A loop histidine marks this site on the target, an N-acetyltransferase from Persicobacter, and tyrosines from a 77-residue minibinder rest against it. Every structure and verdict here comes from prediction, with no affinity measured.

Target sequence: MMEKRKIEQIHPVLCHRIRQQVMWPDQPLSFVQLDQDEEGIHHGYYTEDKLVGVLSWFFEDGKAQFRKFAVLPEFQSKGIGTELLTYGLDEMRRLSVKQVWCNARIEKSDFYTRFGLERTTERFQRKGKEYVIMRMNLT

Starting binder: MSEKLREVLREQEKKARKFIKKFRKIPGIKFTDEQIYRYFRGYARYVLVEEFGFSDEEIKLADRKLKELFKRLMKEQ

This is the structural model for those sequences.
């Protein structure tokens, strides 16, 4: 039997534990909560009824930012991240979003180029990690 | 329907009104009524299931009530 898989719109509270565990395991849950969480669209990837991956989308001026892209460690390298981002980008295209963008960790930025995002010249550091802003026009 | 469920649904109506206003006001992006409802349903499902732990029968009733509510609110331009 095929593994039961689905991607759903979810409440941001369901994202917080996964964000913490994957991105900031030594910080409290409040560290991964976003002020804008109640204004976003949040996608959850389920396999066998377990939430294993999350991605959040926020909107301004015809643009969509994705943030807090995380897949549980034991489920990484199984194509889940690709499925989750592809699903989100398809939704952004249906919404006629003009541009998508993110703050990508430098070591993860090659992954995003495969979807058509391009690195900009804007870089910054936060909490000892280096980021680059990446963007893709959808029009 | 229990008084607790009625109280939760009244709070969900307040949240739905704010949710519709926010998504309709986002410049440069057109959200359909169905898209906005689908996004809100994810928020509401968490409250009903995880926060308050209503029974399957109560959740089925609440889903119908929320869908009817959303249709009314979307007509109130």
């Amino acid at each position: 039997m095929m593994e039961k898989r689905k991607i759903e719109q979810i409440h941001p509270v369901l994202c917080h534990r996964i964000r913490q565990q994957v991105m900031w395991p030594d910080q409290p849950l409040s560290f991964v909560q976003l002020d804008q969480d109640e204004e976003g669209i949040h996608h959850g990837y389920y396999t066998e009824d377990k939430l294993v991956g999350v991605l959040s989308w926020f909107f301004e001026d015809g643009k969509a930012q994705f943030r807090k892209f995380a897949v549980l460690p034991e489920f990484q390298s199984k194509g889940i991240g690709t499925e989750l981002l592809t699903y989100g980008l398809d939704e952004m295209r249906r919404l006629s979003v003009k541009q998508v963008w993110c703050n990508a960790r430098i070591e993860k930025s090659d992954f995003y180029t495969r979807f058509g995002l391009e690195r900009t010249t804007e870089r910054f550091q936060r909490k000892g990690k280096e980021y680059v802003i990446m963007r893709m026009n959808l029009t | 329907m229990s008084e607790k469920l009625r109280e939760v649904l009244r709070e969900q109506e307040k949240k739905a009104r704010k949710f519709i206003k926010k998504f309709r006001k986002i410049p440069g992006i057109k959200f359909t009524d169905e898209q906005i409802y689908r996004y809100f349903r994810g928020y509401a499902r968490y409250v009903l299931v995880e926060e308050f732990g209503f029974s399957d029968e109560e959740i089925k009733l609440a889903d119908r009530k929320l869908k009817e509510l959303f249709k009314r609110l979307m007509k109130e331009q």

That histidine is the target's His11, met by Tyr43 and Tyr46 on the binder's second helix. The binder's first helix lies against target Glu39 and Ile41, and the loop between these helices covers a hydrophobic patch formed by target Phe59, Leu95 and Val97. Each candidate makes replacements in the template, the best binder so far.

## Candidate 1: positions 8 and 22

The first helix takes alanine in place of Val8, which has no lasting target contact, and leucine in place of Lys22, which forms a salt bridge with target Glu39. Versus the template, this variant is probably the stronger binder, and both replacements carry forward. Leu22 still lies against Glu39, suggesting that nonpolar contact suffices there, though Ala8 may share the credit.

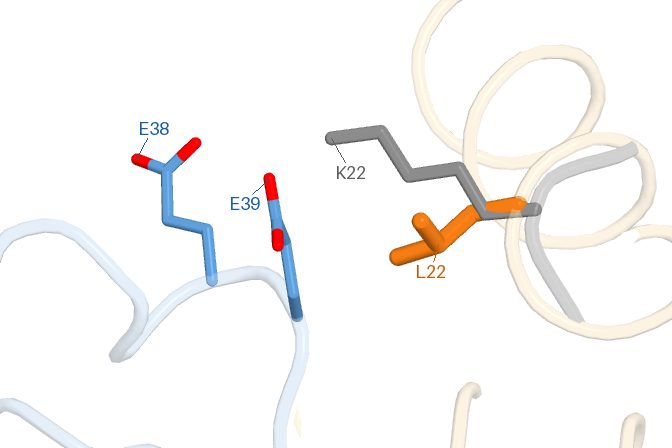
Leucine (orange) in place of the binder's Lys22 (gray), beside target Glu38 and Glu39 (blue). Only one of the repeated predictions is pictured each time, with dashes for its possible hydrogen bonds; the text counts only contacts that most of the models share.

## Candidate 2: positions 22 and 26

Glutamate goes in place of Leu22, which touches target Glu39, and phenylalanine in place of the loop's Ile26, which touches target Phe59. The pair leaves the predicted hold far looser, and the template stands. No reliable binding arrangement emerges. Repulsion from Glu39 or crowding at Phe59 could be responsible.

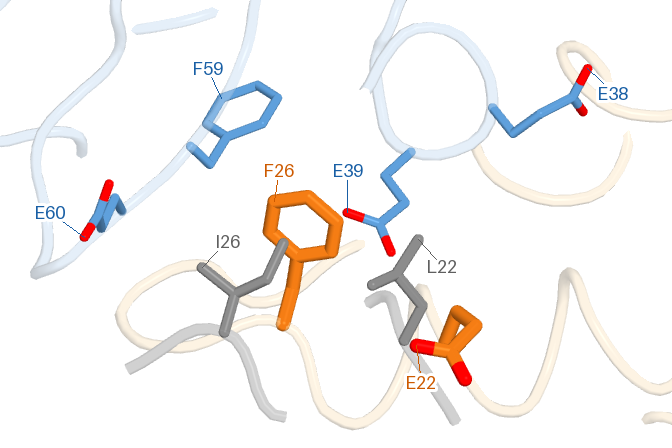
Glutamate in place of Leu22 and phenylalanine in place of Ile26, near target Glu39 and Phe59.

## Candidate 3: positions 31 and 43

Tyrosine goes in place of Phe31, which covers target Phe59 and Leu95, and phenylalanine in place of Tyr43, which hydrogen-bonds to target His42 and the backbone of Asp37 and Gly40. If you make these replacements, predicted binding drops steeply. The binder's placement becomes uncertain, plausibly because a hydroxyl is removed from polar partners while another enters a hydrophobic patch.

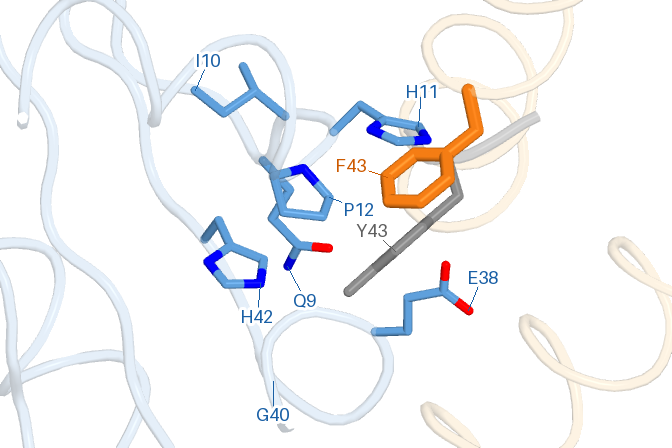
Phenylalanine in place of Tyr43, among target His11, Pro12, Gly40 and His42.

## Candidate 4: positions 28, 31 and 47

This candidate has glutamine in place of Gly28, methionine in place of Phe31 and histidine in place of Val47. Gly28 and Val47 graze target Gly62 and His11 respectively, while Phe31 sits on the hydrophobic patch. Evaluated by computation, the combination hurts binding.

Gln28 reaches target Asp61 and Gly62, Met31 keeps the ring's partners, and His47 hydrogen-bonds to His11. However, binder Tyr43 loses its hydrogen bond to target His42, which may outweigh the additions.

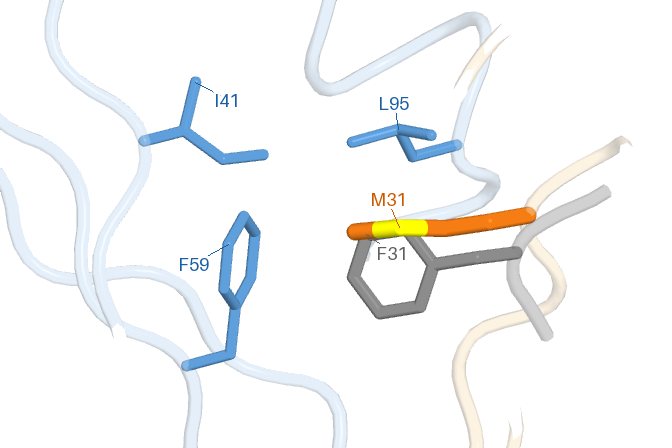
Methionine in place of Phe31, with target Ile41, Phe59 and Leu95.

## Candidate 5: positions 22 and 46

Isoleucine goes in place of Leu22, beside target Glu39, and phenylalanine in place of Tyr46, which rests on target His11, Val13 and Leu14. Should these be adopted, the target is expected to be held more weakly. Both positions keep their partners, and binder Pro27 gains a backbone hydrogen bond to target Asp61, so the contacts do not explain the decline.

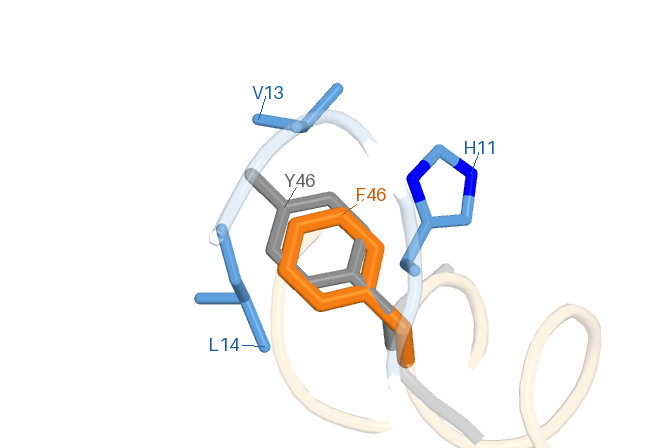
Phenylalanine in place of Tyr46, with target His11, Val13 and Leu14.

## Candidate 6: positions 39 and 42

The second helix takes phenylalanine in place of both Tyr39 and Gly42. Tyr39 touches target Gln9 and Ile41 and hydrogen-bonds to Glu91, while Gly42 skims target Gln9 and His11. This variant is probably a much weaker binder than the template. It has no dependable modelled position, perhaps because a ring cannot fit where glycine lets the helix approach the target.

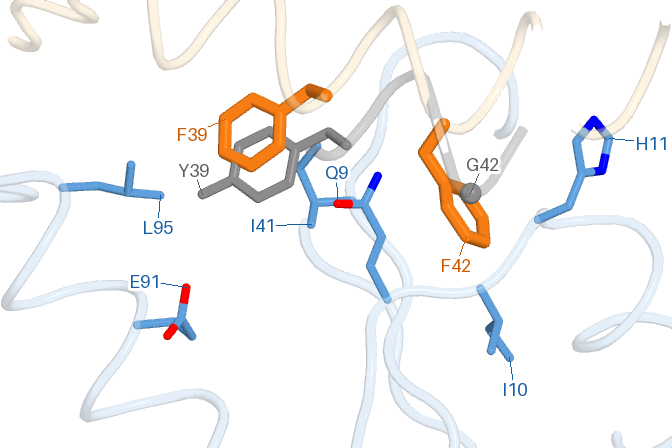
Phenylalanine in place of Tyr39 and Gly42, near target Gln9, His11, Ile41 and Glu91.

## Candidate 7: positions 26 and 43

Leucine goes in place of Ile26, on target Phe59, and phenylalanine in place of Tyr43, the hydrogen-bond partner of target Asp37, Gly40 and His42. Together they leave the computed hold much looser, with no trustworthy placement. Phe43 now fares badly alongside a different, fairly conservative replacement, which casts suspicion on the missing hydroxyl.

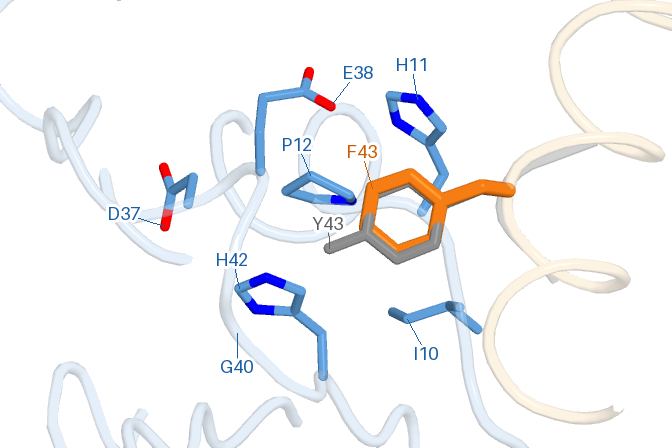
Phenylalanine in place of Tyr43, with target Asp37, Gly40 and His42.

## Candidate 8: positions 19 and 42

Methionine goes in place of the first helix's Phe19, which makes no consistent target contact, and leucine in place of Gly42, close to target Gln9 and His11. If you make both, expected binding falls sharply. The modelled complex is unreliable. Bulk at position 42 may again obstruct the approach, or Phe19 may support the binder's own fold.

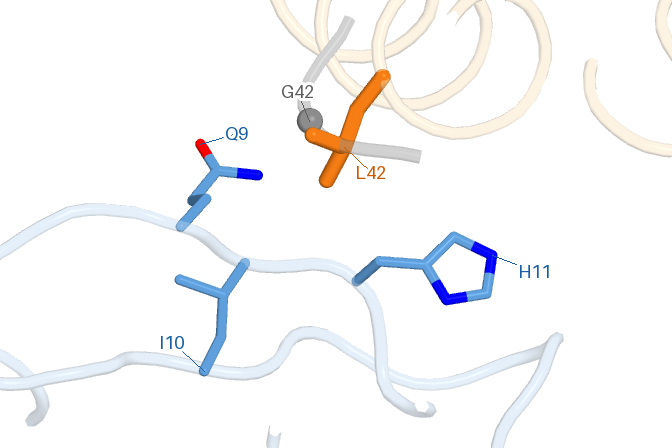
Leucine in place of Gly42, beside target Gln9, Ile10 and His11.

## Candidate 9: positions 23, 27 and 31

The binder takes tryptophan in place of Phe23, valine in place of Pro27 and methionine in place of Phe31. Phe23 touches target Glu39 and Ile41, Pro27 bonds backbone to backbone with target Gly62, and Phe31 covers the hydrophobic patch. In the prediction, the set hurts binding badly and yields no clear arrangement. Met31 allows one in candidate 4, so the larger indole or the loss of proline's rigidity probably contributes.

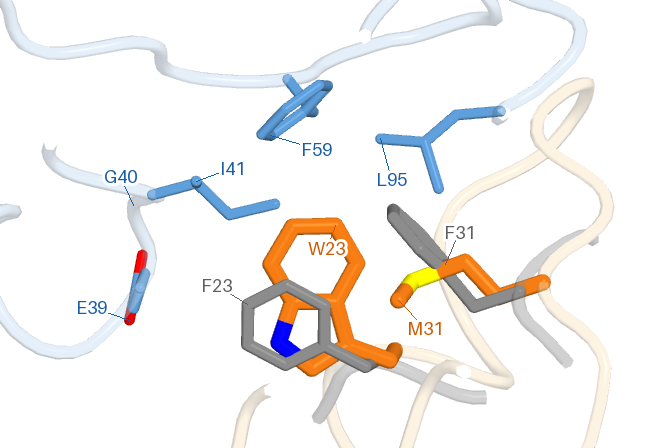
Tryptophan in place of Phe23 and methionine in place of Phe31, around target Ile41, Phe59 and Leu95.

## Candidate 10: positions 31 and 43

Asparagine goes in place of Phe31, on target Phe59 and Leu95, and phenylalanine in place of Tyr43, on target His11 and Pro12. Should both be adopted, the target is predicted to be held far more weakly. The new contacts are uncertain, but asparagine likely suits the hydrophobic patch poorly, and Phe43 cannot supply tyrosine's side-chain hydrogen bonds.

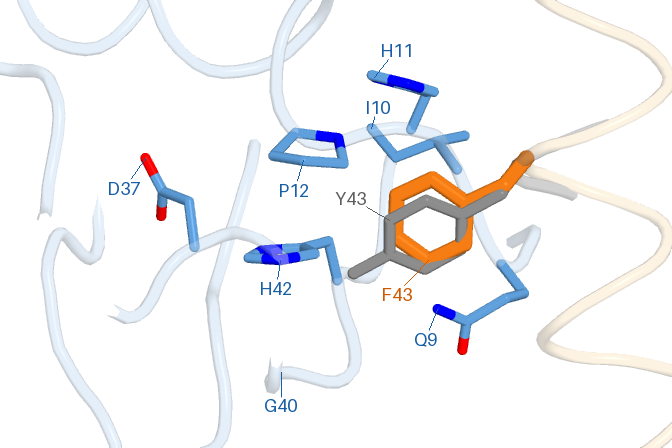
Phenylalanine in place of Tyr43, overlaid on the template's pose near target His11, Asp37, Gly40 and His42.

## Candidate 11: positions 19 and 31

Leucine goes in place of Phe19, which lacks a regular target partner, and histidine in place of Phe31, against target Phe59 and Leu95. Versus the template, this is probably the weaker binder by far, and it cannot be placed with confidence. Histidine may be too polar for the patch, although losing Phe19 could also matter.

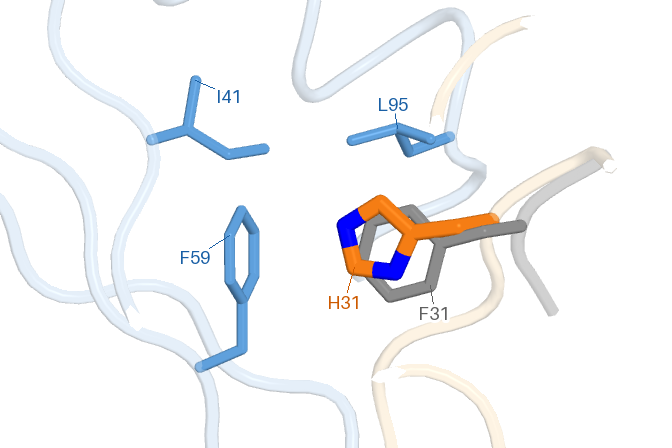
Histidine in place of Phe31, overlaid on the template's pose beside target Ile41, Phe59 and Leu95.

## Candidate 12: positions 35 and 55

Aspartate goes in place of the second helix's Gln35, which brushes target Arg94 and Leu95, and threonine in place of Ser55, a loop residue without stable target contact. They leave the predicted hold tighter, and this becomes the template.

The contacts offer little explanation: Asp35 sits near the like-charged target Glu91, binder Tyr39 loses its hydrogen bond to that glutamate, and Thr55 finds no partner. Attraction between Asp35 and nearby Arg94 is one possibility.

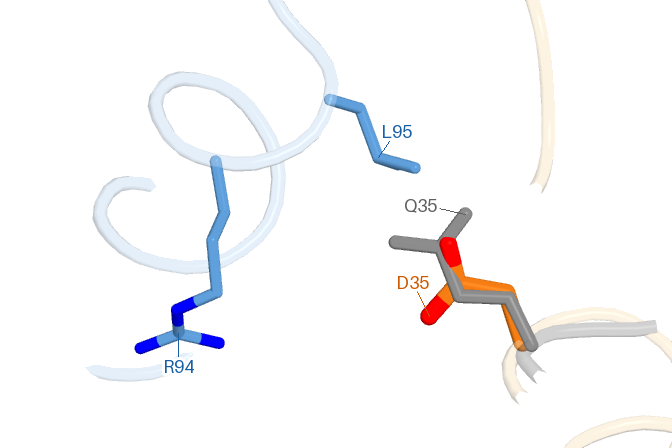
Aspartate in place of Gln35, near target Arg94 and Leu95.

## Candidate 13: positions 22 and 46

Arginine goes in place of Leu22, on target Glu39, and asparagine in place of Tyr46, which spans target His11, Val13 and Leu14. If you make these replacements, modelled binding goes far down. Arg22 keeps Glu39 and adds a hydrogen bond to the backbone of target Glu38, but Asn46 reaches only His11, and binder Tyr43 stops resting on target His42. Uncovering Val13 and Leu14 is a likely cost.

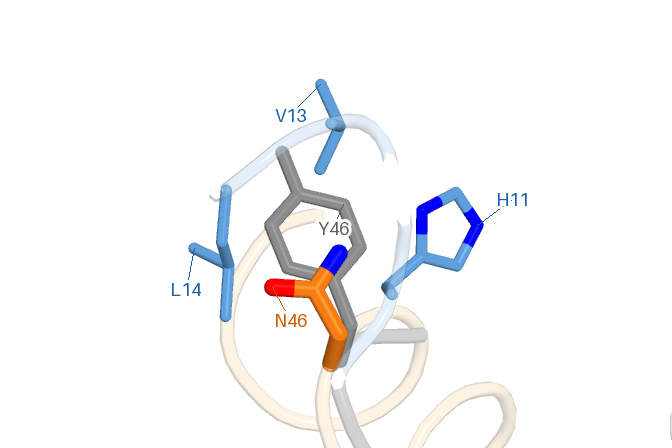
Asparagine in place of Tyr46, with target His11, Val13 and Leu14.

## Candidate 14: positions 23 and 39

Tyrosine goes in place of Phe23, which in this template touches target Ile41 and Phe59, and serine in place of Tyr39, against target Gln9 and Ile41. As computed, the pair hurts binding severely. Ser39 forms a backbone hydrogen bond to Gln9 but gives up Ile41. Tyr23 keeps Ile41 and bonds to the backbone of target Gly40, while binder Tyr43 loses its bond there, suggesting that the hydroxyls compete.

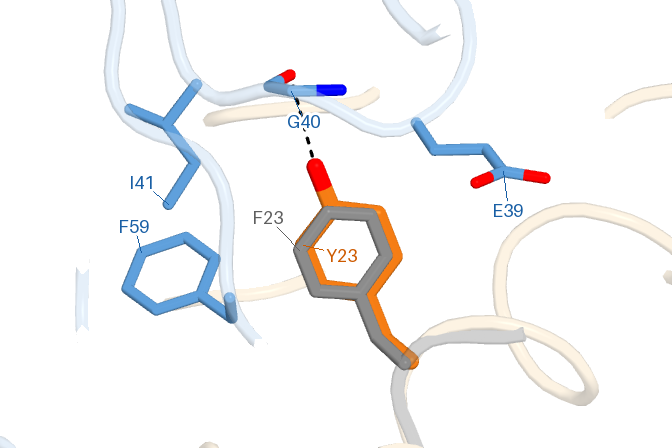
Tyrosine in place of Phe23, beside target Gly40, Ile41 and Phe59.

## Candidate 15: positions 23 and 46

Leucine goes in place of Phe23, on target Ile41 and Phe59, and phenylalanine in place of Tyr46, on target His11, Val13 and Leu14. Should these be adopted, a far weaker hold is expected.

Phe46 keeps its partners and binder Tyr39 regains its bond to target Glu91, but Leu23 makes no sustained contact. Binder Tyr43 also loses target Glu38 and His42, so the ring of Phe23 may help seat that tyrosine.

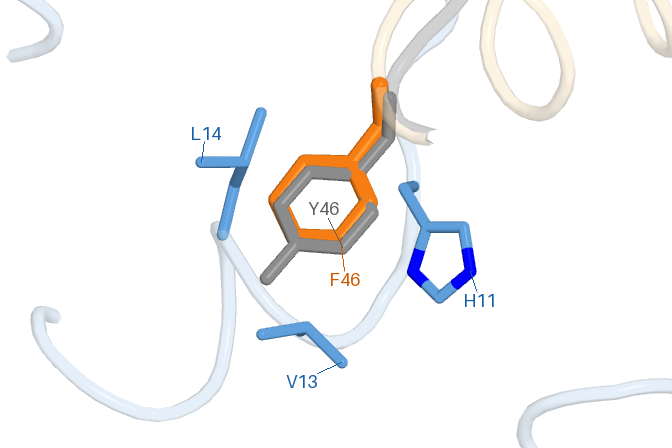
Phenylalanine in place of Tyr46, beside target His11, Val13 and Leu14.

## Candidate 16: positions 27 and 46

Histidine goes in place of Pro27, whose backbone bonds to target Asp61 and Gly62, and glycine in place of Tyr46, over target His11, Val13 and Leu14. This leaves the modelled hold much looser. His27 keeps only the Gly62 bond, Gly46 scarcely reaches His11, and binder Phe23 loses target Phe59. Removing the ring at position 46 is plausibly the larger cost.

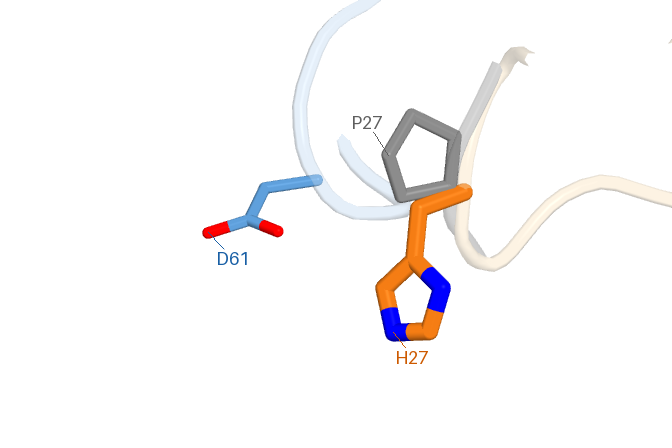
Histidine in place of Pro27, near target Asp61.

## Candidate 17: positions 27, 38 and 39

Lysine goes in place of both Pro27 and Arg38, and valine in place of Tyr39. Pro27 pairs with the target backbone at Asp61 and Gly62, Arg38 forms a salt bridge with target Glu91, and Tyr39 lies on target Gln9 and Ile41. Versus the template, this variant is probably the stronger binder, and all three replacements are kept.

Lys27 retains the Gly62 bond, while Lys38 loses the salt bridge and only grazes Gln9. Val39 makes a backbone hydrogen bond to Gln9, as serine does, yet also keeps Ile41. A compact hydrophobic residue may let the helix settle closer without sacrificing packing, though its effect is not isolated.

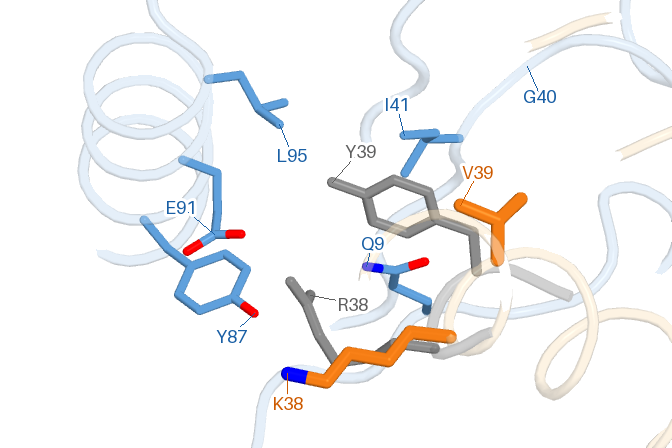
Valine in place of Tyr39 and lysine in place of Arg38, near target Gln9, Ile41 and Glu91.

## What the predictions favor

Candidate 17 is the best design overall, with a confidently modelled interface and far better predicted binding than the start. It carries Ala8, Leu22, Lys27, Asp35, Lys38, Val39 and Thr55, and its Asp35 now forms a salt bridge with target Arg94.

Final binder: MSEKLREALREQEKKARKFIKLFRKIKGIKFTDEDIYKVFRGYARYVLVEEFGFTDEEIKLADRKLKELFKRLMKEQ

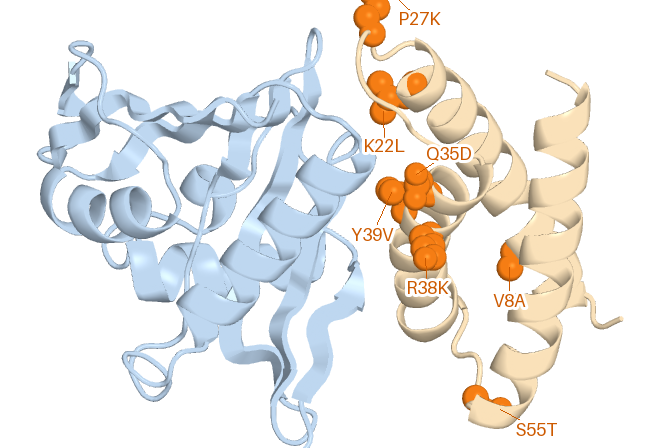
The final complex, with the target pale blue, the binder pale orange and side chains that differ from the start as orange spheres.

Because replacements always come in groups, preferences at single positions are inferences. Around target His11, the predictions favor tyrosine at binder position 43, hydrogen-bonded to target Asp37, Gly40 and His42, and tyrosine at 46, covering target Val13 and Leu14. Glycine at binder position 42 appears to leave room for this approach.

The hydrophobic surface of target Ile41, Phe59, Leu95 and Val97 is best served by binder Phe23, Ile26, Ile29, Phe31 and a compact Val39. Binder position 27 bonds through its backbone and accepts lysine. At the edges, the predictions favor leucine at 22 and aspartate at 35, while the starting salt bridges to target Glu39 and Glu91 appear dispensable.

In the binder, they argue against removing the hydroxyl at 43, shrinking 46, adding bulk at 42, replacing the phenylalanine at 23 or 31, or putting an acid at 22 opposite target Glu39.